Scientist: The target is a replication protein: MPYYIMRDCGLLKNFKKNQVSQGISALKIFMLICLKSEIDENGIYSANLTYDQISQICSLSRKLVSDGLRFLKATGAIEVSGDRKKKYILLNCERNDGVRRVARFSSTNGHWCKLPFKGVVDEKNRITAFEAMTNRSVHELNALRLFLYLLMVRSRGFSHSFVTLKKIKTRLSINYQEVIIAIGYLQSLGLVVKVDVGTNSIGNYDERFSISFLVCGWEGLEWKPRYLSEEQEKNQINDVF
The starting design is a 70-residue minibinder: GLSEEEKEEFREVLKRMKKIFKEHMKDLKEKFKEKKLSDEEKKRFRRQMRRQKANFKRFMRDMRRIIREN

Predicted starting complex, target first:
Amino acid sequence: MPYYIMRDCGLLKNFKKNQVSQGISALKIFMLICLKSEIDENGIYSANLTYDQISQICSLSRKLVSDGLRFLKATGAIEVSGDRKKKYILLNCERNDGVRRVARFSSTNGHWCKLPFKGVVDEKNRITAFEAMTNRSVHELNALRLFLYLLMVRSRGFSHSFVTLKKIKTRLSINYQEVIIAIGYLQSLGLVVKVDVGTNSIGNYDERFSISFLVCGWEGLEWKPRYLSEEQEKNQINDVF
Amino acid sequence: GLSEEEKEEFREVLKRMKKIFKEHMKDLKEKFKEKKLSDEEKKRFRRQMRRQKANFKRFMRDMRRIIREN
């Protein structure tokens, strides 16, 4: 999953109130393209998908598929070529010093975040979390945005994402109520399988809710903070940060 | 620490989140009834629903504890 398109180019921000269903569609389709992407001989990542495959796997109406793809093209997240079984090419869209740069994504020209394929896609090639969504709730949109953000902030090789409630609020530009509801939705979708809440001992209540997230499919990765014992990990994590 | 006013604000958010979670789990159950599922698929869905509910209850407990202790 290309990192800079999420950081710099609006996939986590800039959704208007009348764009909730379009935003849900765009994020579902973007995740599907990333999950199905293969590297070619030139180092370019692309997915070959039919319109019907996108509609079925993402549980989207034909109109929503069209709207979501239009959004992804306009943001510079993807390029489309071909006819019936279209080729969806991942782009690296970033902004440096106010200048937008768009190129085909490769591991040599951009950073990337790993998607938990094993936890998201089942053995029948279905995404049950996507089947569970109505595609109409702002809480579903915020849940998907939070999920992608958690993947961005996870340290490589570790099973958990660590982030404060304040950082989530700031990075998604939503209020604390919306953040907490989004966490609940991710648990109900099965995309987050464990949530542990601690506090920093340091002053400001905006920073107190340090949260550890175990994303689906990474339960097999072991993580032990270097400053927590097994007993401390079992009983408390409040002083981790 | 948190002021009593701040604690009450967070408690109200948790109450609202609990209602939204319950409504979402109900909607999932209704949506699953509309699908023709095998007995094994139904069993897997029920296990997932129980696990998600348990994780949510743990999250709620932890949040209430943190609010109370600060």
Where do they meet?

Colleague: The binder's two helices lie against the target helix carrying I180, I181, Y185 and S188, with charged contacts around E131. Residues numbered above 70 are the target's; the rest are the binder's unless I say otherwise. Every structure and binding change here is computed, not measured. Each variant builds on the running best, and only improvements carry forward.

Scientist: Tell me plainly whether H24→F with I66→L helps or harms binding.

Colleague: It's predicted to harm it. Phenylalanine cannot make H24's hydrogen bond to S188, and leucine reshapes a side chain resting on V197 and F209. No reliable pose emerges, so the cause is uncertain.

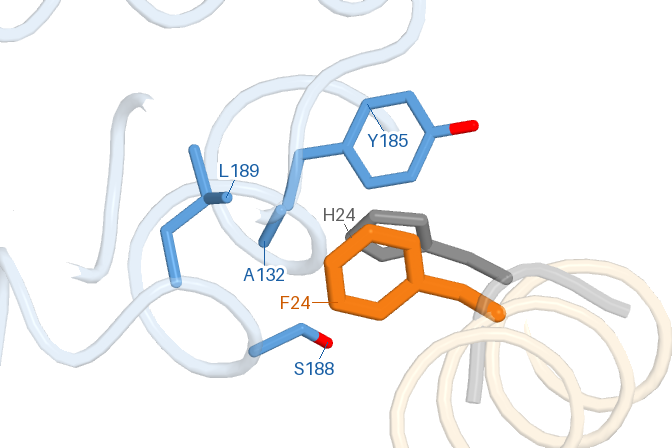
H24→F near target Y185, S188 and L189, with the old side chain gray, the new orange and the target blue. Throughout, dashed lines are the polar contacts of just the one model drawn; the discussion ignores those that don't recur across predictions.

Scientist: Do R16→K and M17→L compromise binding?

Colleague: No, they're a predicted improvement, and become the running best. K16 gives up arginine's hydrogen bond to Q177, while L17 keeps I180 and I181 but leaves G184. Less flexible leucine may suit that hydrophobic patch, though the contacts show no obvious gain.

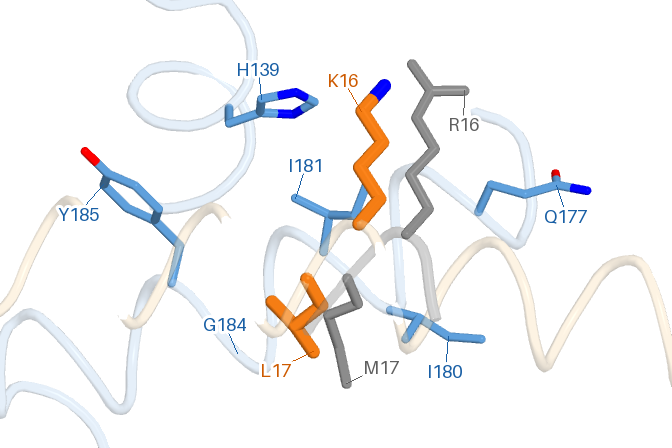
M17→L and R16→K near target Q177, I180, I181 and G184.

Scientist: What are H24→N and R58→K likely to do?

Colleague: They're expected to enhance binding, so both carry forward. N24 keeps the S188 hydrogen bond and trades L189 for Y185. R58 sat near the similarly charged K194, whereas K58 forms a salt bridge with D196, a plausible benefit.

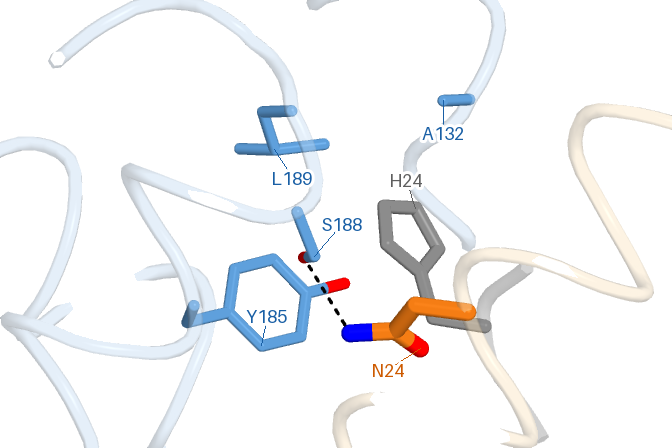
H24→N near target Y185, S188 and L189.

Scientist: I'm thinking about N24→H with A54→R. Worth it?

Colleague: Probably not; binding is predicted to fall. Histidine regains L189 and R54 finds no partner, while hydrogen bonds from Q52 to S188 and F56 to Q187 disappear. The larger side chains may unsettle the fit.

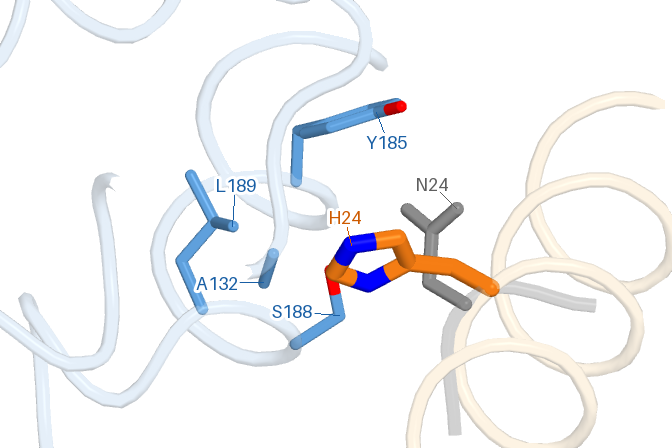
N24→H near target Y185, S188 and L189.

Scientist: Do E9→K and F21→Y help or harm?

Colleague: They harm predicted binding. Position 9 only grazes Q177 either way. Y21 keeps S188 but loses Q187, and L17 slips off I180, so the added hydroxyl may fit poorly there.

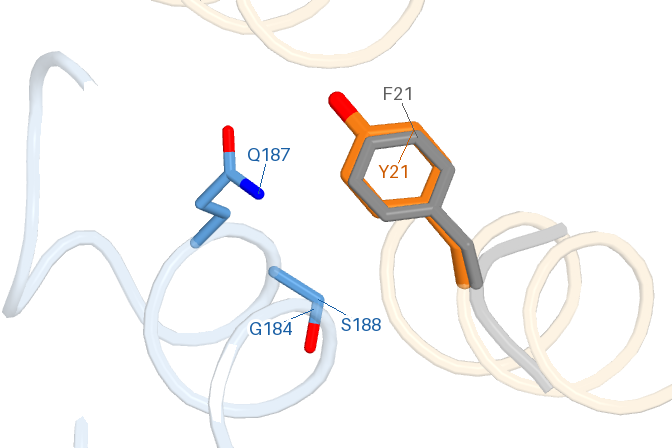
F21→Y near target G184, Q187 and S188.

Scientist: Do G1→T, I20→T and K35→E compromise binding?

Colleague: Yes, severely, in the prediction. E35 exchanges lysine's salt bridge to E131 for bridges to K124 and R126, and T1 loses a faint touch on R208. T20 still meets Y185, but a smaller, polar side chain probably covers that ring less well.

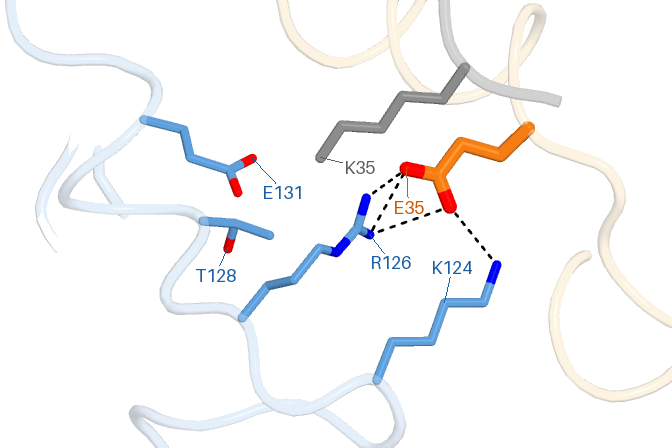
K35→E near target K124, R126 and E131.

Scientist: What would Q52→M with R65→E likely do?

Colleague: They're expected to diminish binding greatly. M52 lies against S188 and G190 but cannot make glutamine's hydrogen bond to the S188 backbone. E65 loses a marginal V197 contact and may be repelled by D196. Either swap could be responsible.

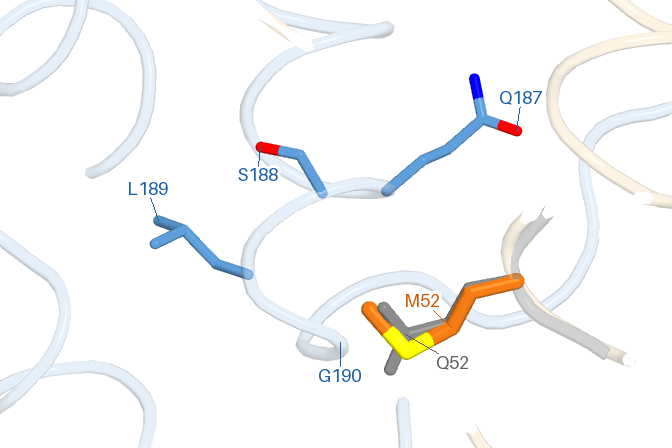
Q52→M near target S188 and G190.

Scientist: Are L14→D and R44→S worth it?

Colleague: Probably not; a large drop is predicted. Serine loses R44's salt bridge to E123. L14 only brushed I180, but aspartate is a poor helix former and might destabilize the binder itself.

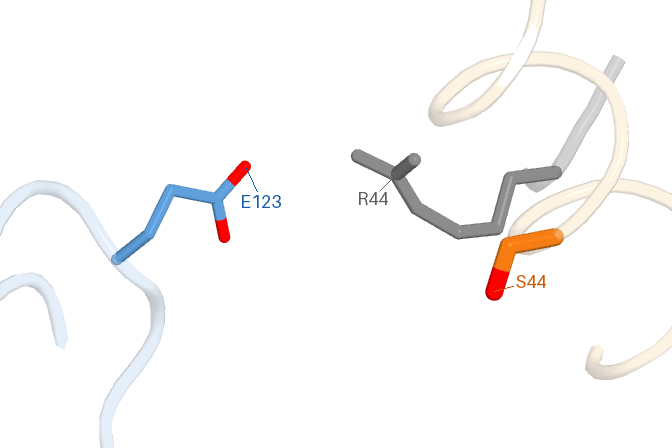
R44→S near target E123.

Scientist: Tell me whether G1→R, F10→Y and F59→M help or harm.

Colleague: They're predicted to harm binding badly. R1 has no stable partner, and Y10 adds F209 to its contacts with Y176 and I180. M59 loses I180 and V197, suggesting that methionine fills this hydrophobic surface less well than the ring.

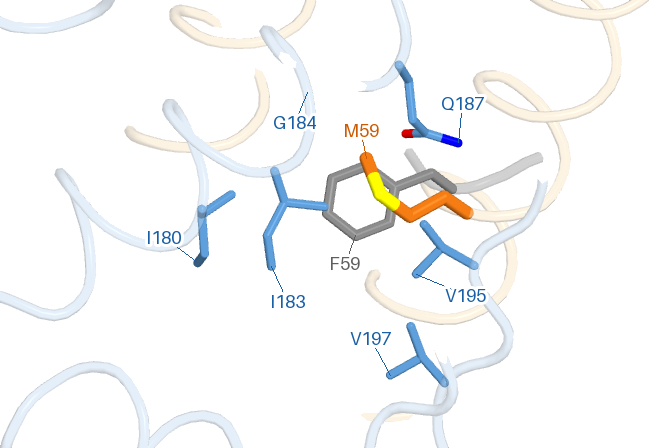
F59→M near target I180, I183, V195 and V197.

Scientist: Does E9→K with K31→H compromise the running best?

Colleague: Yes, predicted binding weakens. K9 makes no lasting contact. H31 hydrogen-bonds to E131 and rests against it, where lysine bonded to its backbone, while N24 loses its packing on S188. The contacts don't single out a cause.

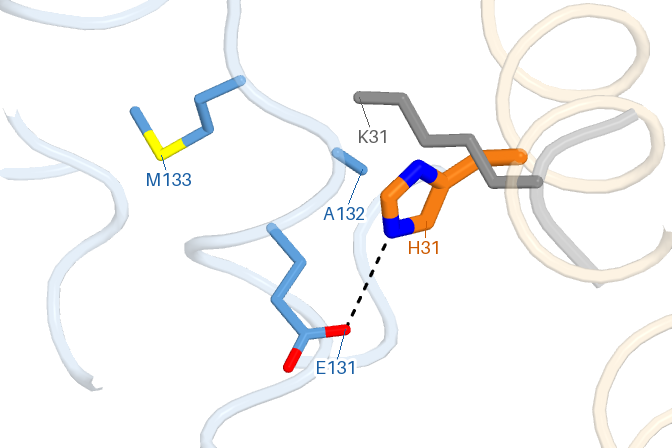
K31→H near target E131, A132 and M133.

Scientist: What's the likely effect of K31→F, R44→K and F59→I?

Colleague: Binding is predicted to be much weaker, with no dependable pose to inspect. Phenylalanine cannot keep K31's hydrogen bond, lysine has less reach than arginine toward E123, and isoleucine offers less surface than F59. Any could contribute.

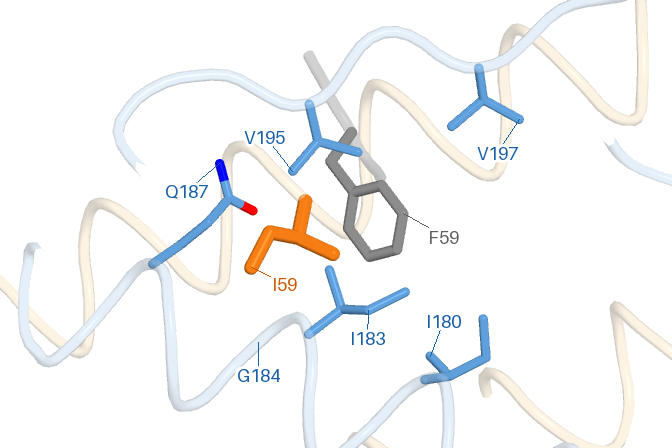
F59→I near target I180, I183, V195 and V197.

Scientist: How about V13→I, Q52→M and N55→R? Worth it?

Colleague: Probably, yes. A large gain is predicted, making this the running best. The binder shifts: R55 leaves asparagine's partner V193, lies along Q187, S188 and G190, and hydrogen-bonds to the S188 backbone. M52 moves to A132, L28 gains M133 and T134, and I13 keeps Q177 and I180 but leaves I181.

Q52→M also appeared in a much poorer variant, so context seems to matter. Here arginine may free methionine by taking over Q52's hydrogen bond.

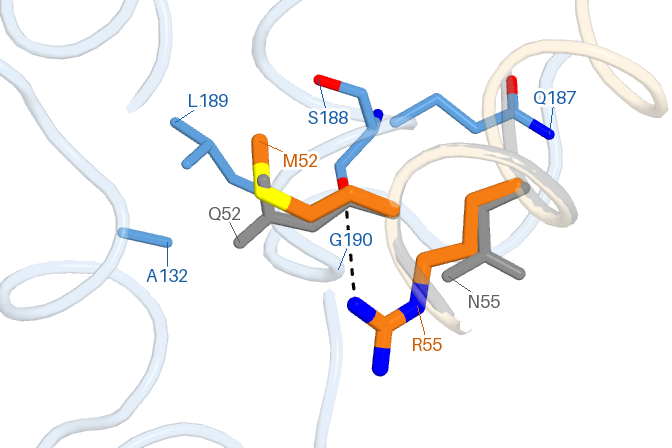
N55→R and Q52→M near target A132, Q187, S188 and G190, with the old binder laid onto the new pose.

Scientist: Plainly, do R44→Q and Q48→L help or harm?

Colleague: They do substantial harm to predicted binding. In the shifted pose, R44 forms a salt bridge with E131 and Q48 hydrogen-bonds to it. Q44 bonds to R126 instead, and L48 merely rests on E131 and A132. Stripping the carboxylate of both polar partners probably explains the drop.

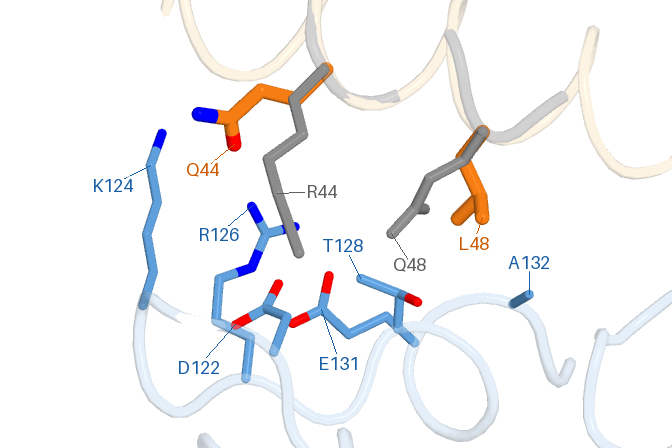
R44→Q and Q48→L near target R126, E131 and A132.

Scientist: Do E9→N, K43→A and R44→H compromise binding?

Colleague: Yes, according to the prediction. Positions 9 and 43 had little or no target contact. H44 hydrogen-bonds to R126 and E131, but arginine's salt bridge goes, as do the Q48–E131 and R65–D196 links. Mostly neutral histidine may be a weaker partner for E131.

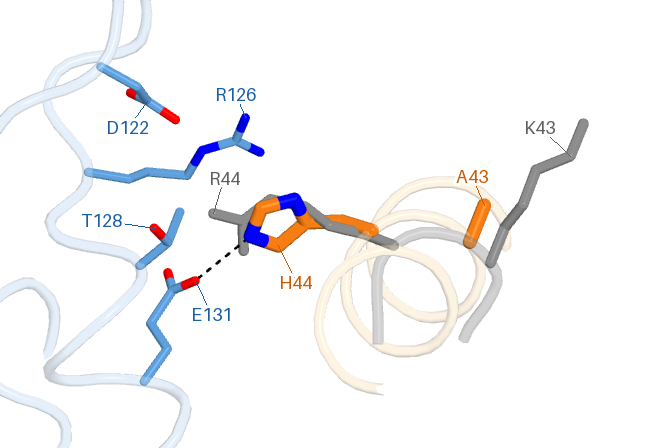
R44→H and K43→A, with target R126 and E131.

Scientist: What are R55→A and F59→Q likely to do?

Colleague: They're expected to diminish binding sharply, and the pose becomes uncertain. Alanine cannot reproduce R55's reach or hydrogen bond, and polar glutamine replaces the ring lying on I183, G184 and Q187. Both losses could matter.

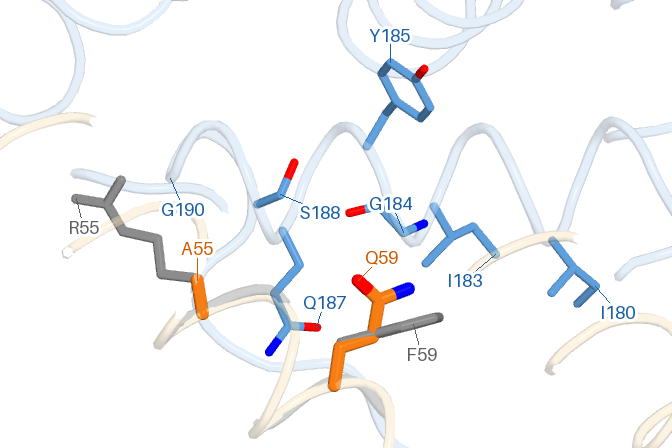
F59→Q and R55→A near target I183, Q187 and S188, with the variant laid onto the earlier pose.

Scientist: Is D27→E with F56→L worth it?

Colleague: Not for binding; little change is expected, so the running best stays. The longer E27 forms a salt bridge with R136, and L56 settles onto G184, which phenylalanine only grazed. Losing the Q48–E131 and R65–D196 links may offset those gains.

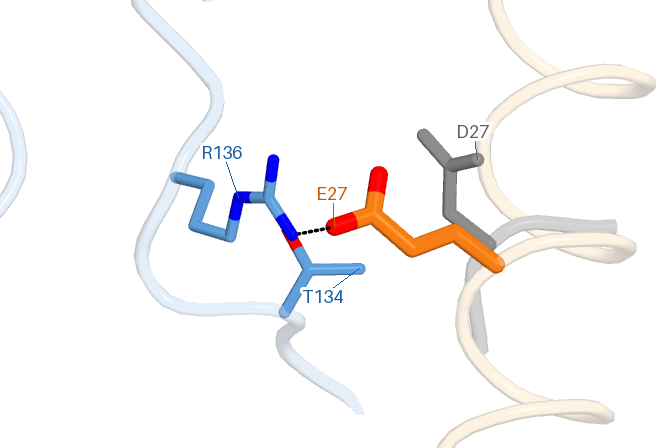
D27→E near target T134 and R136.

Scientist: Do L2→M, E9→R and F32→M help or harm?

Colleague: They're predicted to harm binding considerably. M2 contacts R208 instead of F209, R9 skims Y176, and M32 loses a slight E131 contact. The pose moves, pulling I20 off H139 and L28 off M133 and T134. New salt bridges elsewhere apparently don't compensate.

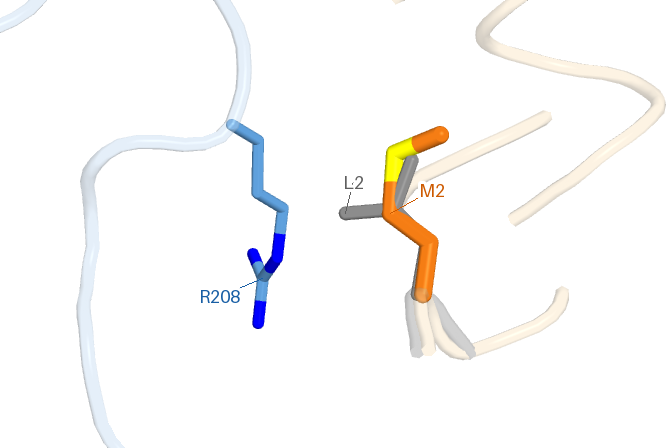
L2→M near target R208, with the old binder laid onto the new pose.

Scientist: Do E6→V and K31→T compromise binding?

Colleague: No, they roughly match the running best in the prediction and aren't kept. V6 retains Y205 but loses the R208 salt bridge. T31 hydrogen-bonds to R136, replacing lysine's bonds to the target's S59 and the M133 backbone. These edge contacts seem negotiable.

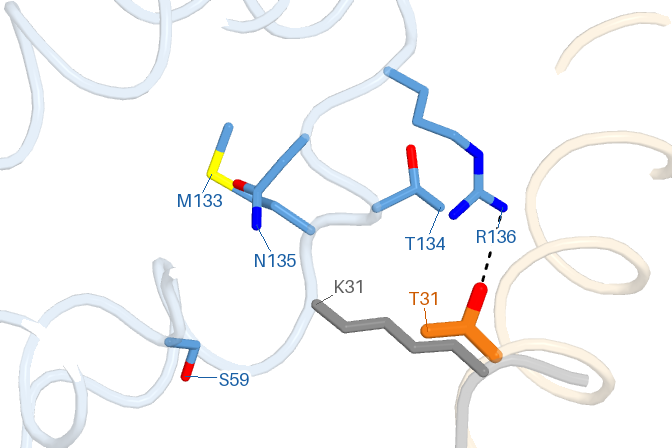
K31→T near target S59, M133 and R136.

Scientist: Which design is best overall?

Colleague: The one carrying V13→I, R16→K, M17→L, H24→N, Q52→M, N55→R and R58→K. It has a confidently modelled interface and far better predicted binding than the start: GLSEEEKEEFREILKKLKKIFKENMKDLKEKFKEKKLSDEEKKRFRRQMRRMKARFKKFMRDMRRIIREN

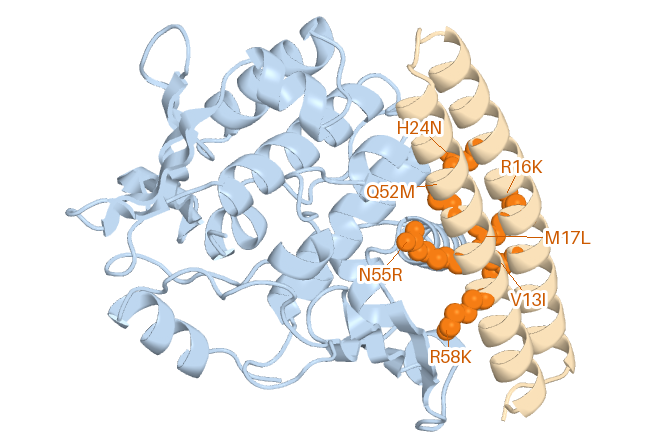
The final complex, target pale blue and binder pale orange, with side chains changed from the start as orange spheres.

Scientist: So what does this target want from a binder?

Colleague: The swaps came in groups, so individual roles remain inferences. The predictions favor hydrophobic side chains along the target's central helix: F10, I13, L17 and I20 covering I180, I181 and Y185, with phenylalanines at 21 against S188 and 59 against I183. Small, polar N24 fits beside Y185, while L28 and M52 cover A132.

They also favor a long hydrogen-bond donor, R55, reaching the S188 backbone, with positive R44 and polar Q48 facing E131, and R65 facing D196. Edge positions 6, 27 and 31 look more forgiving. They argue against replacing F59, making position 14 or 20 polar, leaving E131 without polar partners, or trading hydrophobic packing for extra salt bridges.